A protein surface that mixes hydrophobic side chains with exposed backbone poses a double problem: a partner must cover the nonpolar groups without stranding polar ones that water would otherwise satisfy. The strands and loops of a DUF3601 domain-containing protein from Capnocytophaga presented such a surface to a 67-residue minibinder.

The target sequence, possibly a single domain of the protein: MKTIGISKYYHIYQKPGDRRFYVQMPEQILEFRFCELLEFRGKVQAIDLSAHFDYSQPGIEILTFCGGKYLCVFTTVQIVDLQKLLFEIFEGVSEKEIFTKYVLL

The starting binder: GISEEEARKKILKLIKEHKKAGPKFELLSLEGYILTILHIAEESINEYTFYFDENGYFLSVKIKNVN

In silico complex, binder last:
Amino acid sequence: MKTIGISKYYHIYQKPGDRRFYVQMPEQILEFRFCELLEFRGKVQAIDLSAHFDYSQPGIEILTFCGGKYLCVFTTVQIVDLQKLLFEIFEGVSEKEIFTKYVLL
Amino acid sequence: GISEEEARKKILKLIKEHKKAGPKFELLSLEGYILTILHIAEESINEYTFYFDENGYFLSVKIKNVN
């Protein structure tokens, strides 16, 4: 197992001989191609946390990924944790550089 | 605190807002503060059970594959 990033609530990793990306969360494991991982990152980083301070909200975000294959539930603290993790993984690197690092090598 | 009716409206608002992203899930029930939805994907069907407190704040979720 090759760890790409780990946080309190998430473990992003690859398996030996497998080019797919796995995102482990408390209730689910998501399996992504590289382009699907990039979509996942984009949707998570686009979450507007200011809406979570509205008292009329239940304190969760529901998102779908991979054309609706996955439905995921995130609490506010999980979103913050995941956004930080994804920022750390992709900080200062292009998608091409990430692809080279984790898909080709 | 808020009334049960207000708390349940808060929970149902969650479903209404997220259903705008597409008709990929269906409301099965809201009994008290327990919300059950069905997520229908091409290769899987999963039941999500959401538990809320009396103020309509989220407590936990359980996911069960049902196909």

Every structure and outcome here reflects a computed prediction of the interface, and none was measured in a laboratory. Each variant was made from the current lead, initially the starting binder, and compared with it.

Replacing His18 with Val, in the binder's first helix, was predicted to strengthen binding greatly. Histidine had packed against target Ile62 and hydrogen-bonded to its backbone, whereas valine only grazed it. Elsewhere, binder Lys13 and Ala21 gained hydrogen bonds to target Ser56 and Thr64, and binder Phe58 reached target Val73, although binder Phe25 left target Leu71. The smaller, nonpolar side chain may have let the helix settle more favorably. This variant became the current lead.

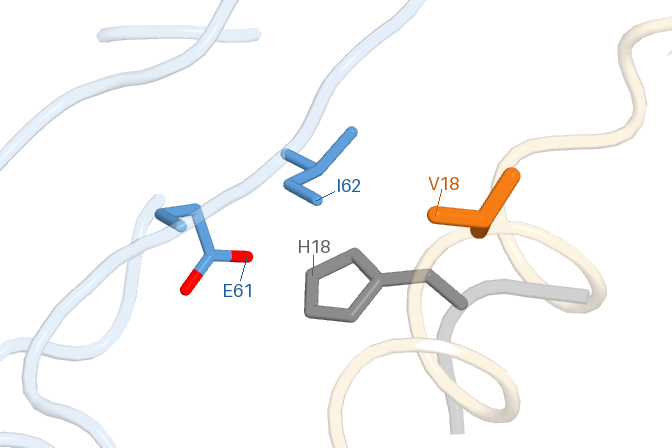
Binder His18 to Val beside target Glu61 and Ile62, with the old side chain gray, the new one orange and target residues blue. Each close-up shows one of several predicted models, with close polar atoms joined by dashes; some don't hold up in repeat predictions, and the text doesn't count them.

Ala21 to Ile, further along that helix, scored below the current lead. Alanine had rested on target Ile62 while its backbone bonded to target Thr64, but isoleucine made only slight contact with either. The bond from binder Lys13 to target Ser56 also disappeared. A branched side chain probably needed more room than this close approach allowed.

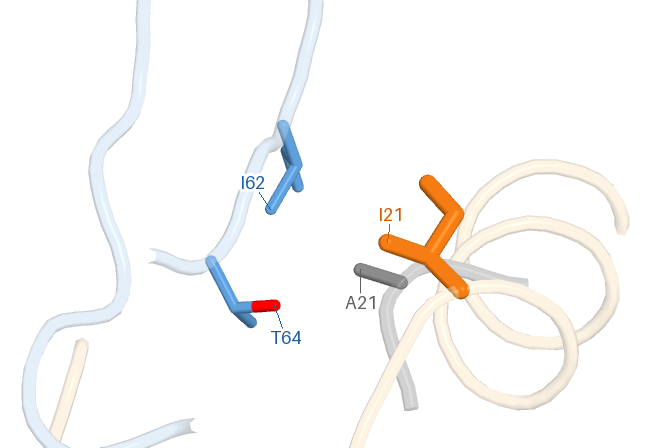
Binder Ala21 to Ile, with target Ile62 and Thr64.

In a binder loop, Tyr57 to Ile was expected to hurt. The tyrosine had lain against target Tyr55, while isoleucine merely brushed target Gln57 and Pro58. Hydrogen bonds to target Ser56, Thr64 and Glu27 were lost elsewhere, so the cost may have come from a wider shift in the interface.

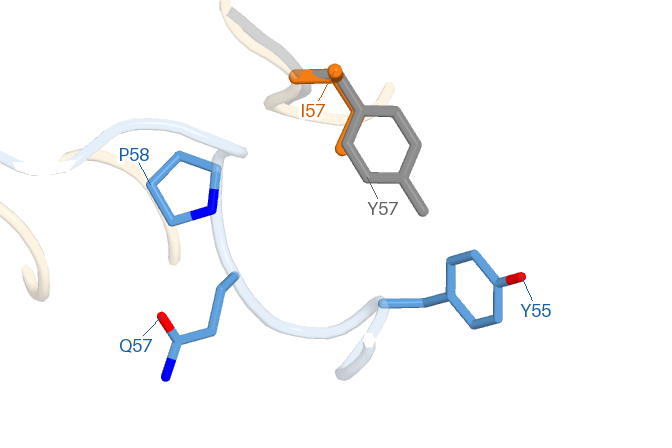
Binder Tyr57 to Ile near target Tyr55, Gln57 and Pro58.

A variant combining Ile37 to Val in the second strand with Val61 to Arg in the fourth scored below the current lead. Position 37 lost its faint contact with target Leu71. Arginine formed a salt bridge with target Glu27, which Val61 had hardly reached, but binder Ala21 and Pro23 gave up contacts with target Thor64. The new charge pair was evidently not enough, though neither replacement could be blamed alone.

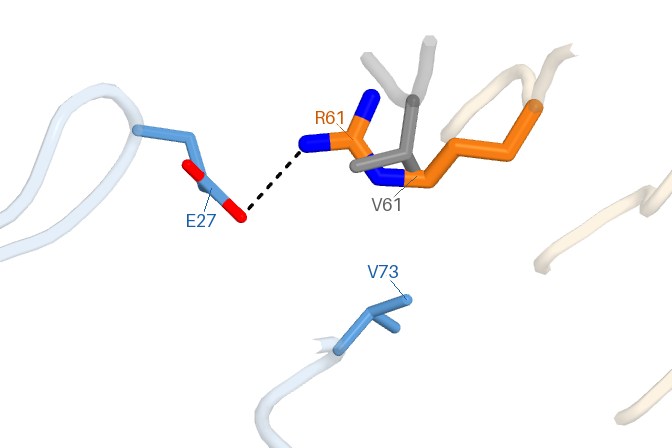
Binder Val61 to Arg, with target Glu27 and Val73.

Weaker binding was predicted for Tyr57 to Asn. Like isoleucine, the small amide lost the packing on target Tyr55 and only skimmed target Gln57 and Pro58. Binder Lys13 again lost its bond to target Ser56. Since a polar and a nonpolar replacement fared alike in this lead, polarity alone seemed an unlikely explanation.

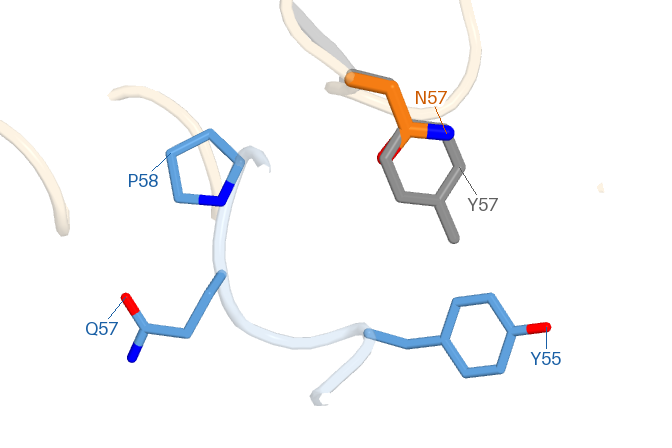
Binder Tyr57 to Asn beside target Tyr55, Gln57 and Pro58.

Lys10 to Trp, in the first helix, scored far below the current lead. Lysine had run along target Ser56, Gln57 and Pro58 and hydrogen-bonded to the backbone of target Tyr55. With tryptophan, the binder could not be placed reliably, leaving no new contacts to interpret. A rigid, bulky ring was plausibly a poor substitute for a flexible chain with a polar tip.

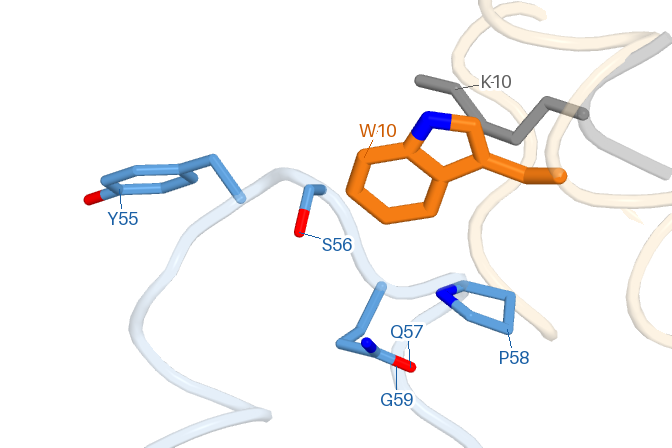
Binder Lys10 to Trp, with the target stretch from Tyr55 to Gly59.

The loop replacement Gly56 to Val was predicted to weaken binding. Both residues had only marginal contact with target Pro58, so local contacts did not explain the result. Binder Lys10, however, switched its backbone partner from target Tyr55 to Ser56 and stopped packing on target Gln57. Glycine permits backbone angles that valine resists, and an altered loop may have disturbed its neighbors.

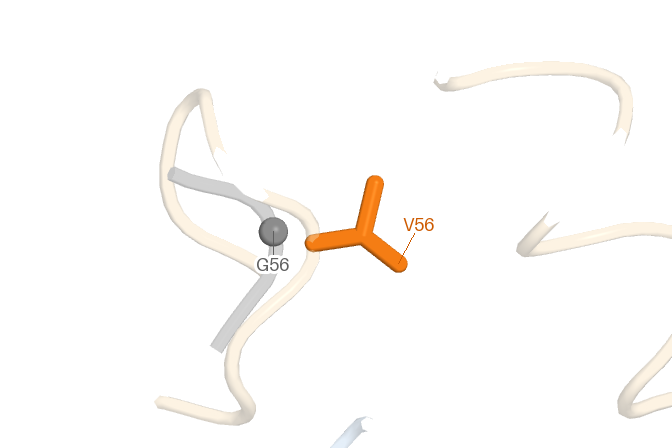
Close-up of binder Gly56 to Val.

Changing His39 to Val, in the second strand, was expected to hurt. Histidine had hydrogen-bonded to the backbone of target Gly68 while packing against target Tyr70 and Leu71. Valine kept only the Leu71 contact, and binder Tyr48 lost its bond to target Gln28. The site appeared to suit a compact ring that could both pack and satisfy a backbone group.

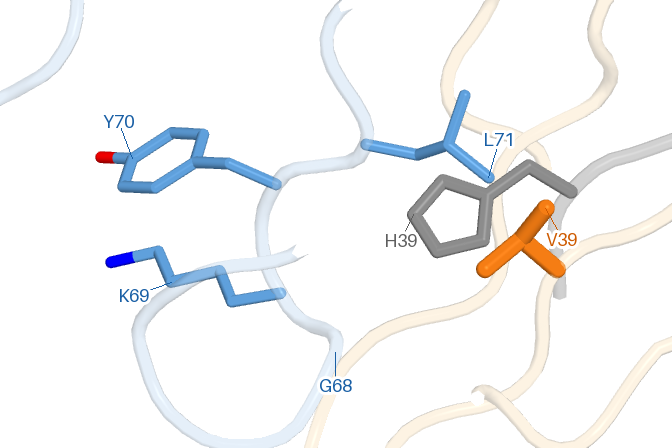
Binder His39 to Val among target Gly68, Lys69, Tyr70 and Leu71.

A large loss of affinity was predicted for Tyr48 to Gly, in the third strand. Tyrosine had covered target Leu71 and Val73 and formed hydrogen bonds to target Gln28 and the Leu71 backbone. Glycine held no lasting contact. Removing ring and hydroxyl together probably cost both packing and polar recognition, and glycine may also have loosened the strand.

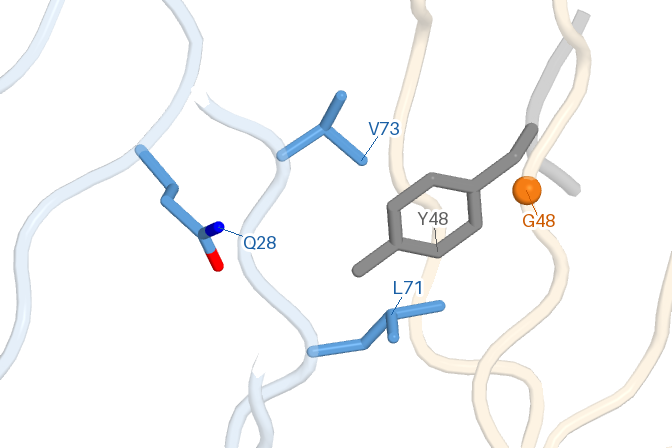
Binder Tyr48 to Gly, with target Gln28, Leu71 and Val73.

Pro23 to Ala, in the loop after the first helix, scored above the current lead. Proline had packed on target Thr64, whereas alanine lightly touched target Thr64 and Leu71. The gains lay in the helix, where binder Glu17 and Val18 now packed on target Ile62, and binder Ala21 on target Leu63. Releasing proline's backbone constraint may have improved the seating of the helix. Ala23 was carried forward with Val18.

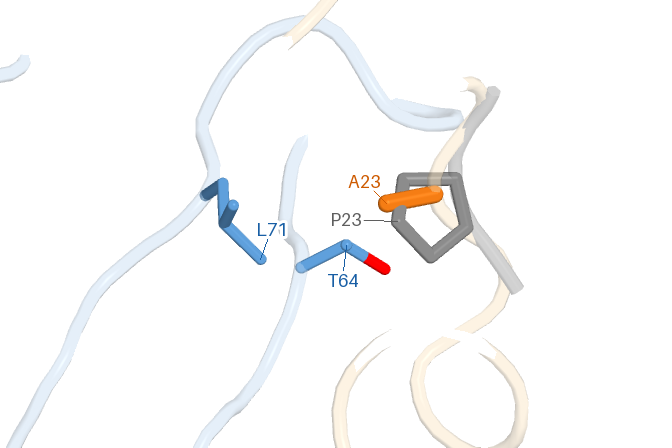
Binder Pro23 to Ala near target Thr64 and Leu71.

Val18 to Lys was predicted to weaken binding. Lysine still packed on target Ile62 and added a salt bridge to target Glu61, but binder Leu14, Glu17 and Ala21 all lost their packing on that isoleucine. As with histidine, a longer polar residue here seemed to make its own contacts at the expense of the surrounding fit.

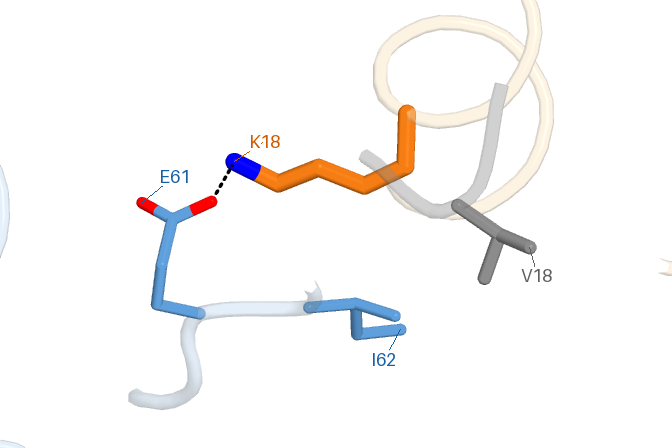
Binder Val18 to Lys beside target Glu61 and Ile62, with the old binder laid onto the new pose.

Tyr57 to Arg scored about level with the current lead. In this lead the tyrosine only grazed target Gln57, and arginine was similarly peripheral to target Tyr55 and Pro58. One marginal contact had apparently been traded for another, and tyrosine was retained.

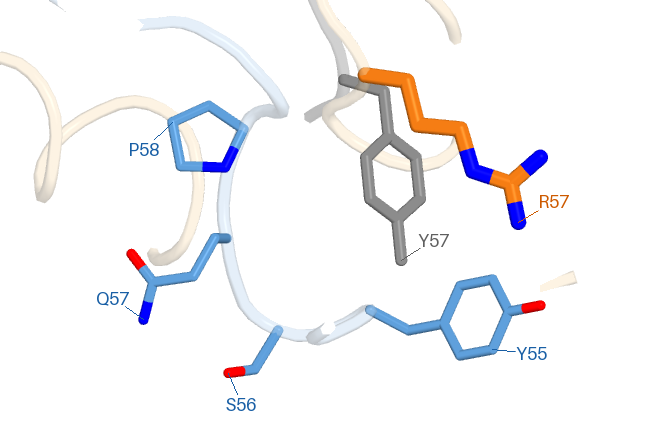
Binder Tyr57 to Arg, with target Tyr55, Ser56, Gln57 and Pro58.

Two helix replacements made together, Leu14 to Thr and Glu17 to Lys, were expected to help. Threonine largely gave up leucine's packing on target Ile60 and Ile62. Where glutamate had packed only on target Ile62, lysine spanned target Pro58, Ile60 and Ile62 and hydrogen-bonded to target Gln57 and the Ile60 backbone. Binder Phe50 also gained packing on both isoleucines. The smaller residue at 14 may have made room for lysine, but their contributions were not separated. Both entered the current lead.

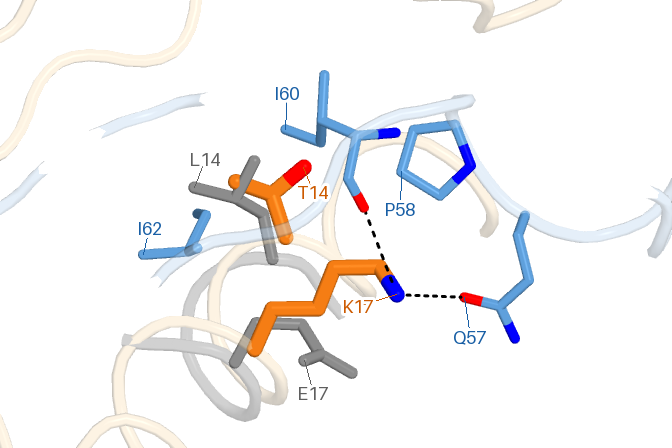
Binder Glu17 to Lys and Leu14 to Thr, with target Gln57, Pro58, Ile60 and Ile62.

Pairing His39 to Trp with Ile63 to Lys, in the fourth strand, gave a variant that scored below the current lead. Tryptophan packed on target Gly68 and Leu71 but lacked histidine's backbone hydrogen bond and its contact with target Tyr70. Isoleucine had packed on target Glu27 and Gln28, with a backbone bond to the former. Lysine offered only a bond to Gln28, while binder Tyr48 lost its own bond to that residue. Either replacement could have been responsible.

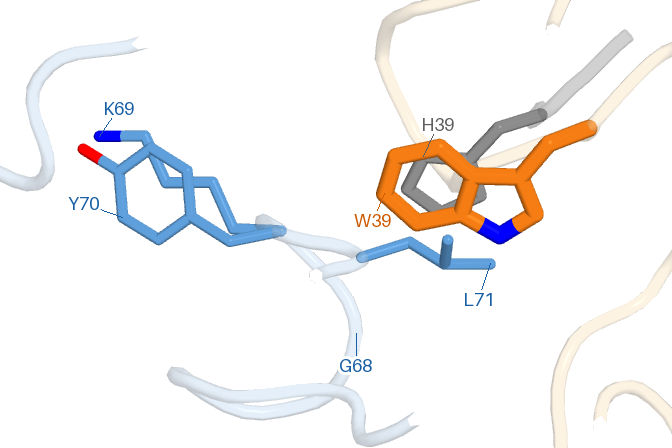
Binder His39 to Trp among target Gly68, Lys69, Tyr70 and Leu71.

Predicted binding was essentially unchanged by Tyr57 to Val. The tyrosine now bonded to the backbone of target Tyr55 and packed on target Pro58, which valine scarcely reached. Binder Lys17 also lost its bond to target Gln57. The contacts did not explain this tolerance, although the importance of position 57 may have varied between leads. The current lead was kept.

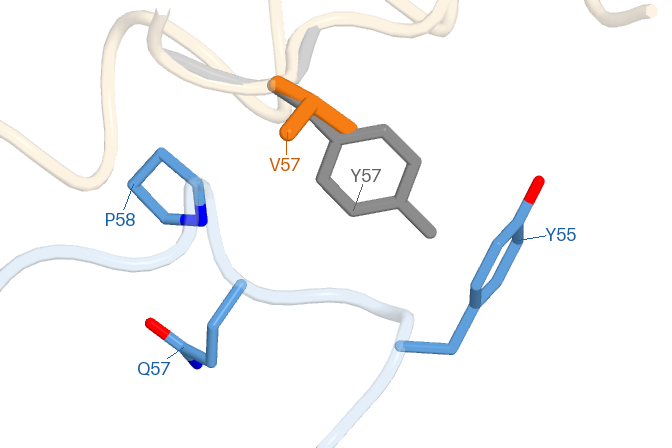
Binder Tyr57 to Val near target Tyr55, Gln57 and Pro58.

Lys10 to Arg together with Val61 to Met was expected neither to help nor to hurt. Arginine reproduced lysine's contacts from target Tyr55 to Pro58, consistent with their shared length and charge. Methionine packed on target Glu27 and Val73, which valine had only brushed, but binder Tyr48 lost its packing on Val73 and binder Phe50 left target Ile62. Gains and losses may have cancelled, and neither replacement was kept.

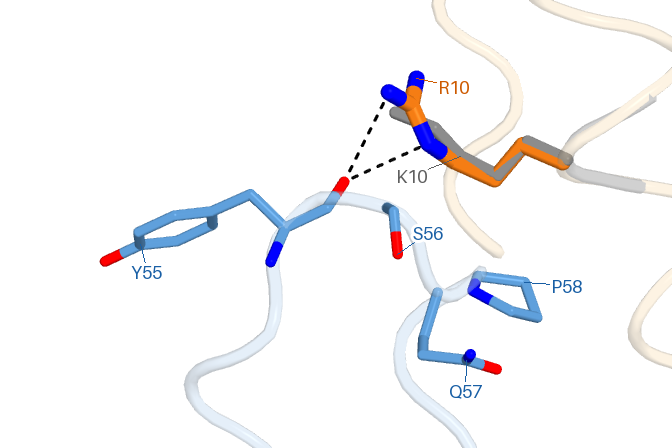
Binder Lys10 to Arg alongside target Tyr55, Ser56, Gln57 and Pro58.

With Val18 to Ile and Ile63 to Arg, the binder scored about the same as the current lead. Isoleucine packed on target Ile62 as valine had. Arginine preserved the packing on target Glu27 and Gln28, exchanging a hydrogen bond to the first for one to the second. The pair seemed to conserve the main local contacts without adding an advantage, and it was not carried forward.

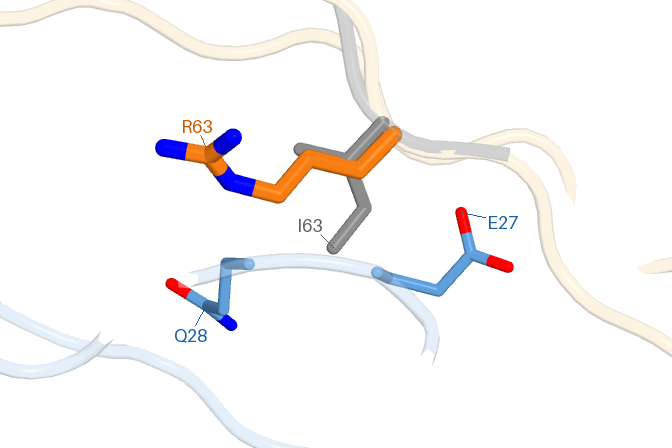
Binder Ile63 to Arg, with target Glu27 and Gln28.

The best design overall carried His18 to Val, Pro23 to Ala, Leu14 to Thr and Glu17 to Lys. It scored far above the starting binder, and its interface was predicted with confidence.

Its sequence: GISEEEARKKILKTIKKVKKAGAKFELLSLEGYILTILHIAEESINEYTFYFDENGYFLSVKIKNVN

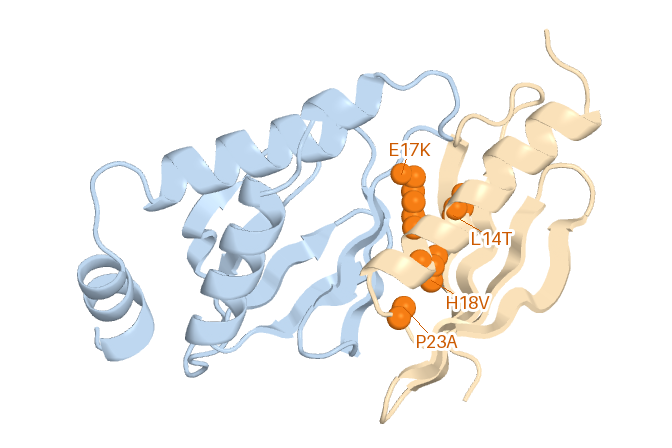
The whole final complex, with the target pale blue, the binder pale orange and side chains that differ from the start as orange spheres.

Taken together, the predictions favored side chains that combined packing with hydrogen bonds to the target backbone. Along the target loop from Tyr55 to Ile60, this meant long, flexible donors: lysine at binder position 10, where arginine was tolerated in a paired change, and Lys17 accompanied by Thr14. Around target Ile62 and Thr64, compact nonpolar residues were preferred, namely binder Val18, Ala21 and Ala23. On the binder's strands, His39 and Tyr48 supplied rings with polar groups around target Leu71. Binder Phe50 and Phe58 covered target Ile60 and Val73, though neither was varied.

The predictions disfavored bulk at binder positions 10 and 21, histidine or lysine at 18, valine at 39 or 56, and removal of the Tyr48 side chain. Tolerance at position 57 was mixed, and nothing tried there surpassed tyrosine. Both variants whose new side chain formed a salt bridge scored below their leads, suggesting that a charge pair was worth less on this target than the packing and hydrogen bonds around it.